A single tryptophan is the landmark of this site, set in a helical face where oily side chains sit beside several arginines. The face belongs to the C-terminal domain of mouse glutathione S-transferase theta-1, and the binder is a 90-residue helical minibinder. Every structure here, and every statement about better or worse binding, is a computer's prediction and not a laboratory measurement.

Target: DLQARARVDEYLAWQHTGLRRSCLRALWHKVMFPVFLGEQIPPETLAATLAELDVNLQVLEDKFLQDKDFLVGPHISLADLVAITELMHPVGGGCPVFEGHPRLAAWYQRVEAAVGKDLFREAHEVILKVKDCPP

Starting binder: SELFYLFFLLLNGDLDDETIKEALDKAEEILKKNNSDNTKIVIFFVLPYLAPYTDNPELLRRIFEFAEKVDNDPYSSLFQFIFKLYRRHH

In silico complex, binder last:
Amino acid sequence: DLQARARVDEYLAWQHTGLRRSCLRALWHKVMFPVFLGEQIPPETLAATLAELDVNLQVLEDKFLQDKDFLVGPHISLADLVAITELMHPVGGGCPVFEGHPRLAAWYQRVEAAVGKDLFREAHEVILKVKDCPP
Amino acid sequence: SELFYLFFLLLNGDLDDETIKEALDKAEEILKKNNSDNTKIVIFFVLPYLAPYTDNPELLRRIFEFAEKVDNDPYSSLFQFIFKLYRRHH
Repeated sequence: DLQARARVDEYLAWQHTGLRRSCLRALWHKVMFPVFLGEQIPPETLAATLAELDVNLQVLEDKFLQDKDFLVGPHISLADLVAITELMHPVGGGCPVFEGHPRLAAWYQRVEAAVGKDLFREAHEVILKVKDCPP
Repeated sequence: SELFYLFFLLLNGDLDDETIKEALDKAEEILKKNNSDNTKIVIFFVLPYLAPYTDNPELLRRIFEFAEKVDNDPYSSLFQFIFKLYRRHH
């Protein structure tokens, strides 16, 4: 379906510069640099990173998801799979991704159910174990 | 460090095939020089993110080969989740 593909491509173009970068930066500033690489990130830099993430989560919720079941319509698509993959890291890293974003919270559960809770939980638990490692 | 280069490459570049190839080349280069558990963990959290951004079969093969090489790694389930999800929906 060319229209469905076009809507997915529109989302991917936006999230490429918005959600992806915000999620990548949040994961690296909160977990990868300090926990695994021993590189401290200034608190004001981390706060700015998390604020940027929250802005992009609001755009995701208000502009793309709205009241739909999935990002581009009633059925799961590549847009949802990319989005959930990007969100999994800040969620597992302990960022309050769903605070103030109740439609995203519900959507996240719908995607989890569609892809399979056992597989999703196993991957999520790996991230949680990493975050909980003592310094 | 070389891991900072990889991070900034992925953060600032468009994830087109040229950038994905460069990231995969850099990751392989890093692992040849330093195969510590922490280095592997950082790289293995990065590489699965590349699969949704390319239809190039050679790049996909390289991405998926990392998952096959880490069967006993404690973080392999994240690789497997992303690869299984991506394969099911492509």

In the starting model, three binder helices share the work. On helix 1, F7 lies against the target's L24, R25, W28 and F33. Where that helix ends, the backbone of L10, L11, N12 and G13 hydrogen-bonds to the target's R20 and R21. On helix 3, F45 sits among the target's M32, H89, I127 and V130, while Y49 reaches T85, E86 and H89. On helix 5, F81 meets a mostly oily patch that includes the target's L119, F120 and A123. Each variant below is built on the running best, which changes only when a variant is predicted to beat it.

### Trial 1: Y49->W

Versus the running best, the Y49->W variant is probably an equally good binder, so the starting design stays. Y49, on helix 3, packs on the target's T85, E86 and H89 and hydrogen-bonds to H89. W49 still packs on T85 and H89 and adds M88, but it loses E86 and the hydrogen bond. The likely reason for the tie is that another large aromatic ring covers much the same surface, making up for the lost polar contact.

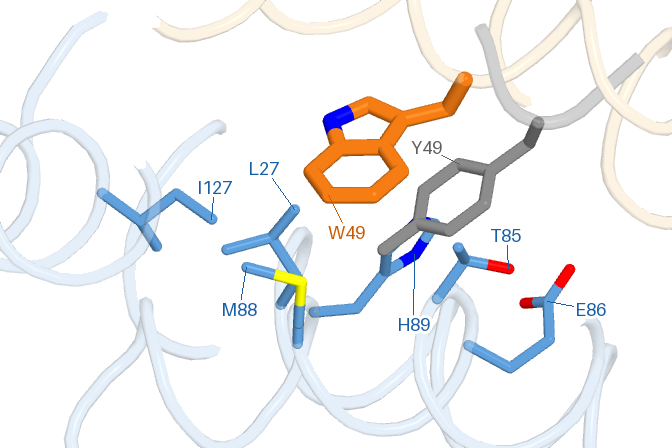
Y49->W beside the target's T85, E86, M88 and H89, with the old side chain in gray, the new one in orange and target residues in blue. Throughout, dashed lines are the polar contacts of just the one model drawn; a bond that most other predictions lack is treated as absent in the text.

### Trial 2: F45->M

According to the prediction, the F45->M variant binds the target no differently from the running best, and the starting design is kept. F45 packs on the target's M32, H89, I127 and V130. M45 holds M32 and I127, and trades H89 and V130 for V126. Both side chains are sizeable and apolar, which probably explains why this mostly oily pocket accepts either one. A few helix 5 contacts also rearrange, with no predicted net effect.

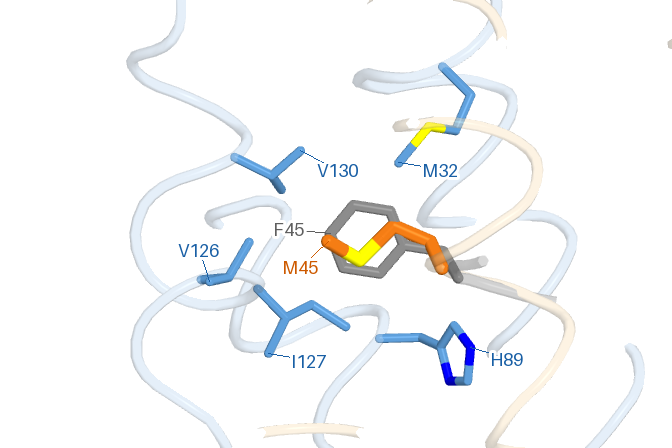
F45->M among the target's M32, H89, V126, I127 and V130.

### Trial 3: F7->K

Binding to the target under F7->K is predicted to be impaired, and the variant is dropped. F7 sits on helix 1 against the target's L24, R25, W28 and F33. With K7 the model gives no placement reliable enough to read new contacts from. The mutation swaps an aromatic ring for a positive charge, a poor match for oily neighbors and for the positively charged R25, and that is the probable cause.

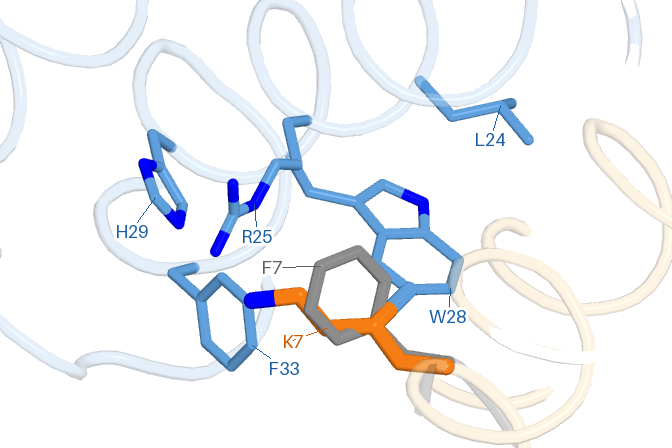
F7->K facing the target's L24, R25, W28 and F33.

### Trial 4: Y49->A

Versus the running best, the Y49->A variant is probably the weaker binder, and the starting design still stands. This is the helix 3 position that took tryptophan without a predicted penalty. Alanine is far smaller: it cannot span the target's T85, E86 and H89 as tyrosine does, nor form the hydrogen bond to H89. The modelled pose is uncertain, so the loss of side-chain bulk is an inference and not something seen in the contacts.

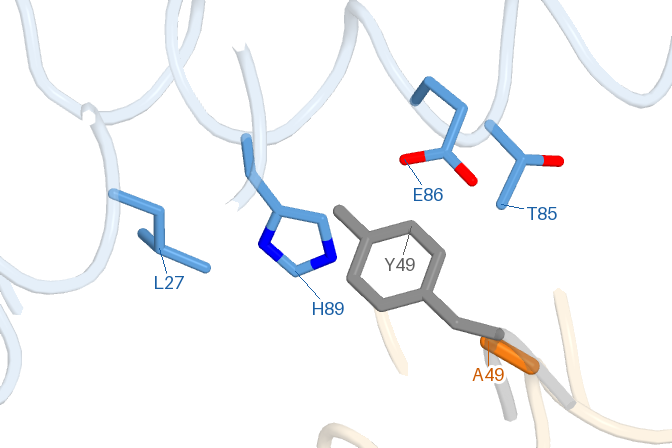
Y49->A, laid onto the earlier design's pose, near the target's T85, E86 and H89.

### Trial 5: D14->N

According to the prediction, the D14->N variant binds the target no differently from the running best, so nothing is carried forward. D14 lies in the loop after helix 1 and only grazes the target's H16 and R21. N14 makes a somewhat firmer contact with H16. The mutation removes a negative charge at almost constant size, and since D14 forms no salt bridge in the model, there is probably little to lose.

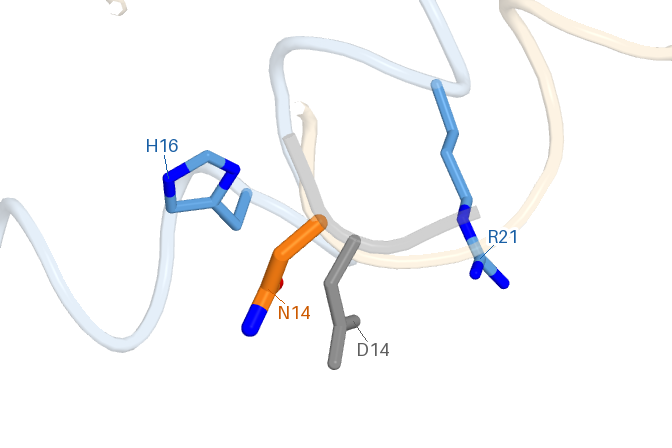
D14->N near the target's H16 and R21.

### Trial 6: F7->Y

Binding to the target under F7->Y is predicted to be improved, and this variant becomes the running best. Y7 keeps the packing on the target's L24, W28 and F33 and gives up the contact with R25. The contacts alone don't account for the gain. What can be said is that tyrosine preserves the aromatic ring that lysine removed, and the added hydroxyl is evidently tolerated here in the prediction.

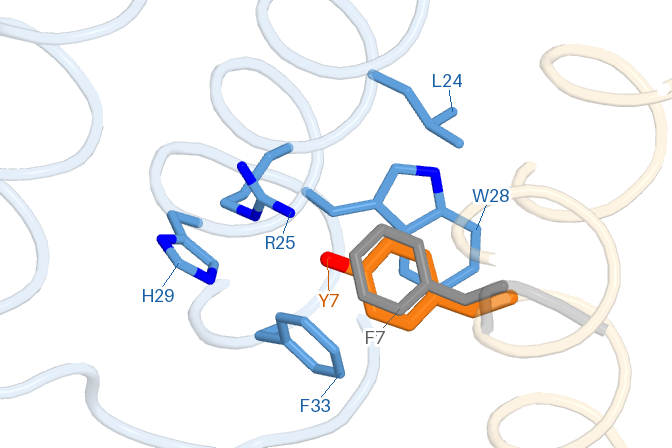
F7->Y against the target's L24, R25, W28 and F33.

### Trial 7: L11->F, V42->L, F81->Y and Y86->F

Versus the running best, the variant with L11->F, V42->L, F81->Y and Y86->F is probably a much weaker binder, and it is set aside. Before the change, L11 packs on the target's R21, L24 and R25, V42 on W28 and F36, F81 on L119, F120 and A123, and Y86 on L81. Afterwards none of the four has a trustworthy position. All four mutations are modest changes among hydrophobic or aromatic residues, and because they arrive together the loss can't be assigned to any of them here.

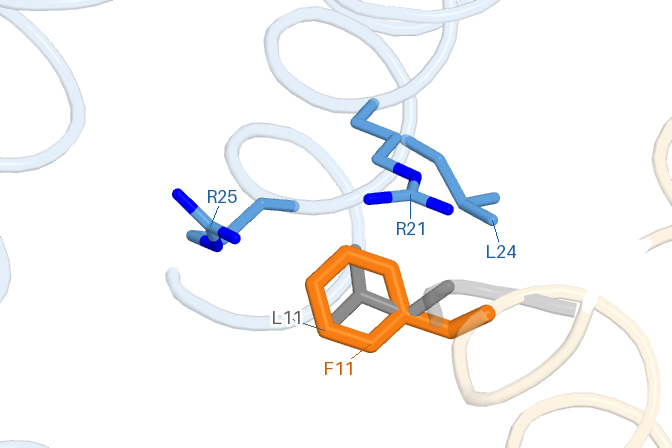
L11->F, one of four mutations in this variant, beside the target's R21, L24 and R25.

### Trial 8: F45->Y

According to the prediction, the F45->Y variant binds the target far worse than the running best, which keeps its phenylalanine. F45 now packs on the target's M32, I127 and V130. Tyrosine differs from it by one hydroxyl, yet the modelled interface is no longer dependable. The probable reason is that the pocket is apolar, so a polar group buried there pays a cost that methionine did not.

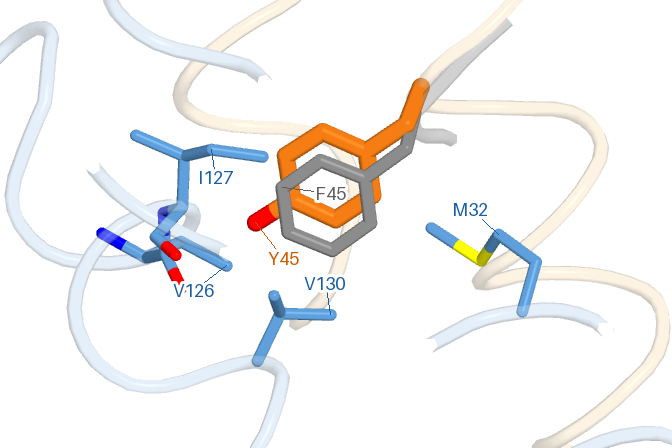
F45->Y among the target's M32, V126, I127 and V130.

### Trial 9: Y7->I, Y53->Q, I82->K and R88->F

Binding to the target under Y7->I, Y53->Q, I82->K and R88->F is predicted to be severely impaired, so none of the four is kept. Y7 packs on the target's L24, W28 and F33. Y53, in a loop, packs on Q15 and R20 and hydrogen-bonds to Q15 and E86. I82 touches T85, and R88 has no steady contact to lose. The new pose is too uncertain to interpret. Two tyrosines with clear roles disappear at once, which may matter, but the variant doesn't separate them from the other changes.

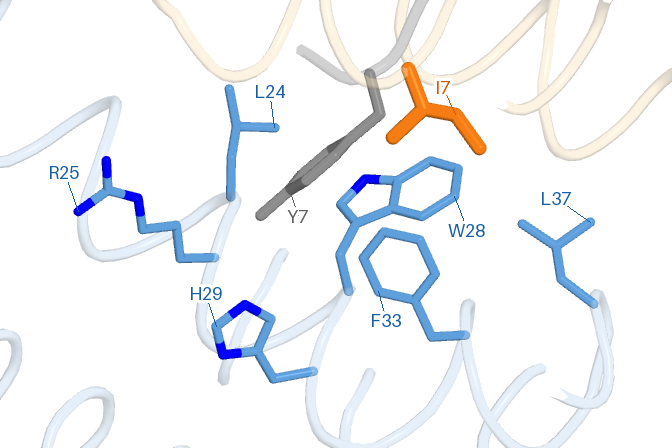
Y7->I, one of four mutations in this variant, near the target's L24, R25, W28 and F33.

### Trial 10: F81->Y

Versus the running best, the F81->Y variant is probably a much weaker binder, and F81 stays. This mutation was one of the four in trial 7, and here it is alone: by itself it is enough for a large predicted loss. F81 sits on helix 5 against the target's L119, F120 and A123. As at position 45, the likely problem is a hydroxyl placed against apolar side chains, although no reliable pose shows where it goes.

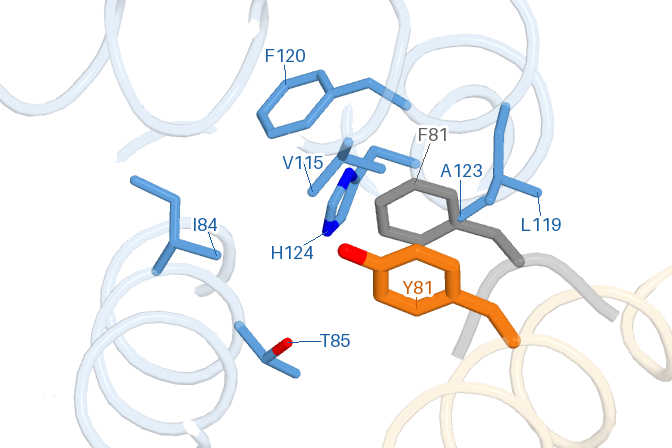
F81->Y facing the target's L119, F120, A123 and H124.

### Trial 11: F45->I

According to the prediction, the F45->I variant binds the target better than the running best and replaces it. I45 keeps the target's M32, I127 and V130 and adds V126. Nearby, the binder's Y49 gains packing on M88 and a hydrogen bond to H124. Isoleucine is compact and fully apolar, which probably suits this oily pocket, but the extra Y49 contacts may also contribute.

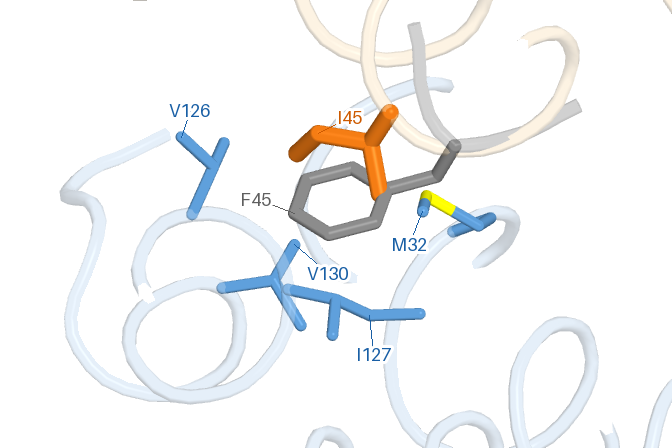
F45->I among the target's M32, V126, I127 and V130.

### Trial 12: N38->K

Binding to the target under N38->K is predicted to be impaired, and the running best keeps N38. At the start of helix 3, N38 packs on the target's F36, and its side chain hydrogen-bonds to the F36 backbone. K38 still packs on F36 and now hydrogen-bonds to the backbone of P134 and P135. On paper this is no poorer, so the local contacts don't explain the result. Some packing by V42 and Y49 is lost farther along the helix.

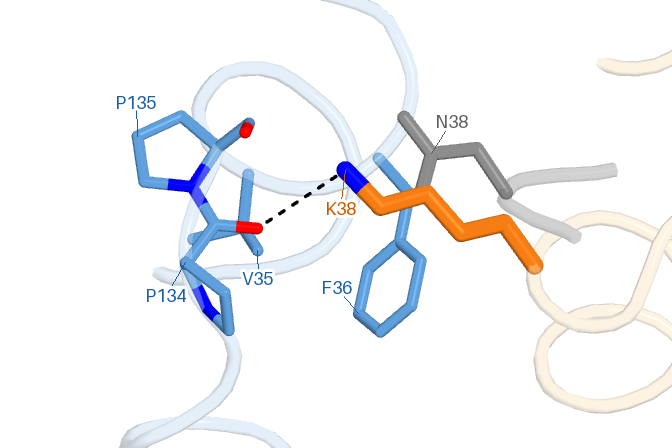
N38->K near the target's F36, P134 and P135.

### Trial 13: L11->E, G13->E, F44->L and L78->F

Versus the running best, the variant with L11->E, G13->E, F44->L and L78->F is probably the stronger binder, and all four mutations are carried forward. E11 still packs on the target's L24 and R25 and adds a salt bridge with R25. E13 keeps its backbone hydrogen bond to R20. L44 gains a contact with V126, and F78 reaches L119 and H124 as well as A123. The whole pose shifts too, so no single mutation can be credited. Negative charge beside a cluster of arginines is a plausible contributor.

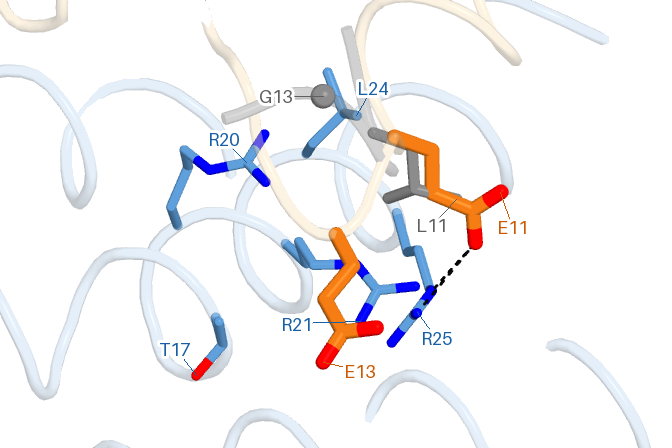
L11->E and G13->E beside the target's R20, R21, L24 and R25.

### Trial 14: Y7->Q, E11->D, N38->M and P74->H

According to the prediction, the variant with Y7->Q, E11->D, N38->M and P74->H binds the target far worse than the running best, and it goes no further. Q7 keeps W28 and F33 but loses L24. D11 forms salt bridges with both R21 and R25. M38 packs on F36 and P135 but gives up a side-chain hydrogen bond to the P134 backbone, and H74 exchanges E122 for V126. Many contacts survive, so they explain the large drop only in part. Losing the aromatic ring at position 7 is one possible cause among four mutations.

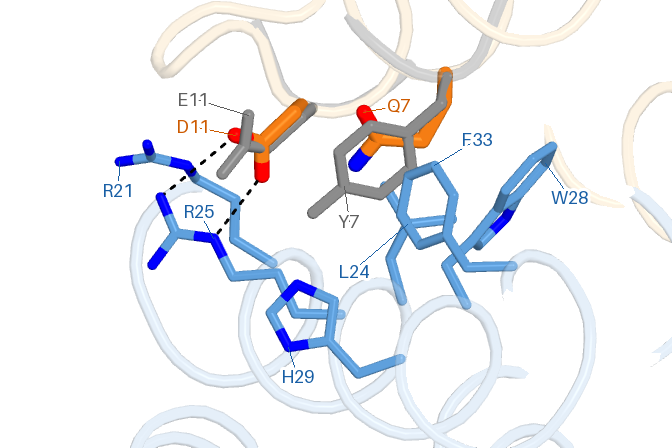
Y7->Q and E11->D, two of four mutations in this variant, near the target's R21, L24, R25, W28 and F33.

### Trial 15: I45->Y

Binding to the target under I45->Y is predicted to be severely impaired, and I45 remains. I45 packs on the target's M32, V126, I127 and V130, whereas Y45 holds only V126. Gains by L15, N38 and V42 elsewhere don't offset this in the prediction. Tyrosine is both larger and more polar than isoleucine, and this oily pocket probably has no good place for it.

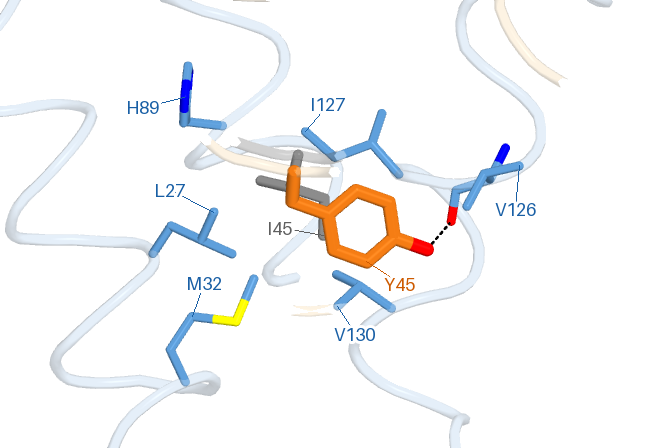
I45->Y among the target's M32, V126, I127 and V130.

### Trial 16: L10->W, E11->D, L15->Q and Y49->Q

Versus the running best, the variant with L10->W, E11->D, L15->Q and Y49->Q is probably a much weaker binder, so the running best is unchanged. L10 packs on the target's L24, and E11 holds R25 in a salt bridge. L15 packs on R20. Y49, since the pose shift, packs on R20, L24, E86 and H89 and hydrogen-bonds to R20. None of the replacements has a dependable pose. Three apolar or aromatic side chains change size or polarity together, and their effects can't be told apart.

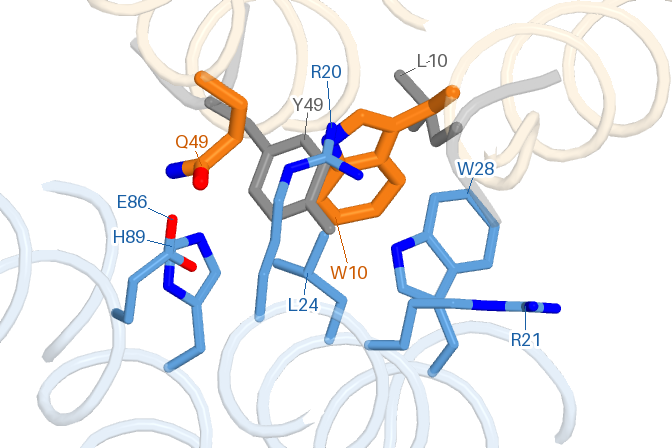
L10->W and Y49->Q, two of four mutations in this variant, near the target's R20, L24, W28, E86 and H89.

### Trial 17: E11->D, Y49->M, Y75->N and F78->H

According to the prediction, the variant with E11->D, Y49->M, Y75->N and F78->H binds the target better than the running best and takes its place. D11 makes salt bridges with both R21 and R25 and still packs on L24. M49 keeps L24 and H89 but loses the hydrogen bonds to R20. N75 has no steady contact, and H78 keeps only A123. Elsewhere, L10 gains W28 and F81 gains A123. Overall the contacts don't clearly explain the improvement. E11->D also appears in two losing variants, so it can't be credited alone.

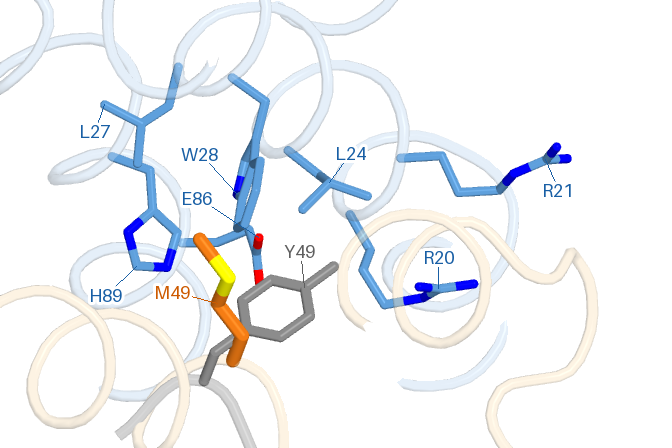
Y49->M, one of four mutations in this variant, near the target's R20, L24, E86 and H89.

### Trial 18: S1->N, L10->F, N12->D and I45->D

Binding to the target under S1->N, L10->F, N12->D and I45->D is predicted to be severely impaired, and the variant is discarded. S1 only brushes the target's L37. L10 packs on L24 and W28, the N12 backbone hydrogen-bonds to R20, and I45 fills the pocket of M32, V126, I127 and V130. The new pose can't be trusted. A negative charge in that oily pocket is a likely contributor, though the other three mutations can't be ruled out.

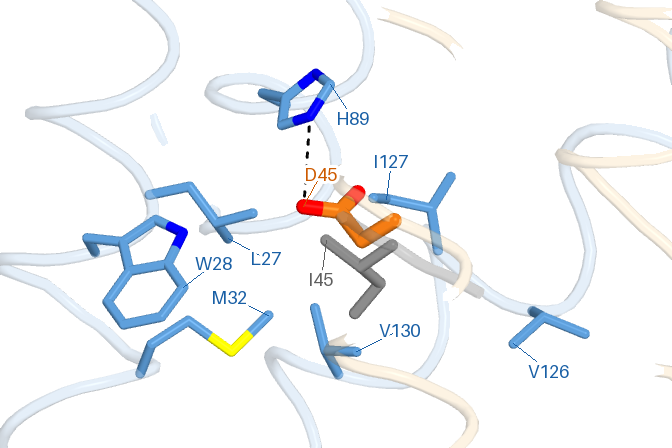
I45->D, one of four mutations in this variant, among the target's M32, V126, I127 and V130.

### Trial 19: I45->Y

Versus the running best, the I45->Y variant is probably a much weaker binder, so I45 is retained. This repeats the mutation of trial 15 on the newer background. Y45 now keeps V126, I127 and V130 and even hydrogen-bonds to the V126 backbone, but it loses M32. I41 and L44 also lose their contacts with C133 and V126. One new hydrogen bond apparently doesn't repay the cost of a larger, more polar side chain in this pocket.

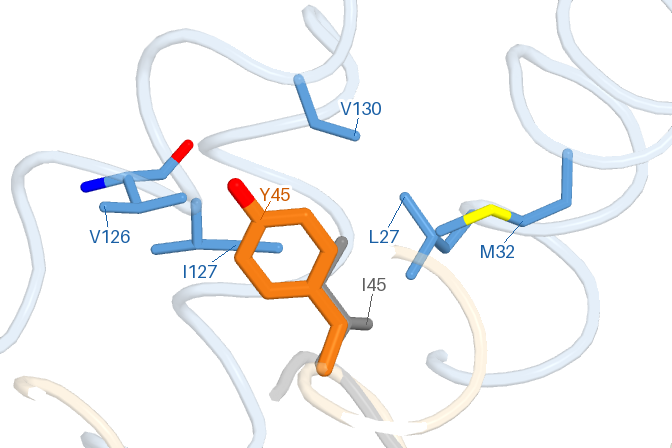
I45->Y on the newer background, among the target's M32, V126, I127 and V130.

### The best design

The overall best is the trial 17 variant, predicted to bind far better than the starting design. It differs from the start by F7->Y, L11->D, G13->E, F44->L, F45->I, Y49->M, Y75->N and L78->H.

Best binder: SELFYLYFLLDNEDLDDETIKEALDKAEEILKKNNSDNTKIVILIVLPMLAPYTDNPELLRRIFEFAEKVDNDPNSSHFQFIFKLYRRHH

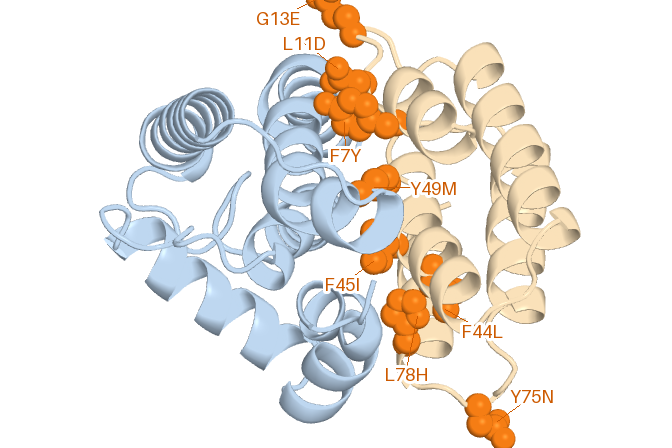
The whole modelled complex, with the target in pale blue, the binder in pale orange and the side chains that differ from the start as orange spheres.

### What this target wants from a binder

The predictions favor an apolar side chain at position 45, facing the target's M32, V126, I127 and V130. Isoleucine does best, phenylalanine and methionine are level with each other, and tyrosine fails on every background tried. Aspartate fails too, though only in company. Position 81 follows a similar rule against L119 and A123: keep phenylalanine and avoid tyrosine.

Position 7, over L24, W28 and F33, favors an aromatic ring, with tyrosine ahead of phenylalanine. Lysine is worse by itself, while isoleucine and glutamine appear only in losing combinations. Position 49 favors bulk near H89: tyrosine and tryptophan are equivalent, alanine is worse, and methionine appears in a winning group but isn't tested alone.

Near R21 and R25, an acidic side chain at position 11 looks promising, because the salt bridges make chemical sense, but glutamate and aspartate are never isolated there. Around it, the binder's backbone hydrogen bonds to R20 and R21 are worth preserving. At position 38, asparagine is the safer choice, since lysine is predicted to be worse and methionine is seen only in a losing group. Position 14 seems indifferent to its charge.

The main things to avoid are polar or charged groups pressed into the oily pockets, and the loss of large side chains that cover them. A new hydrogen bond or salt bridge in a model is not sufficient evidence of a better binder.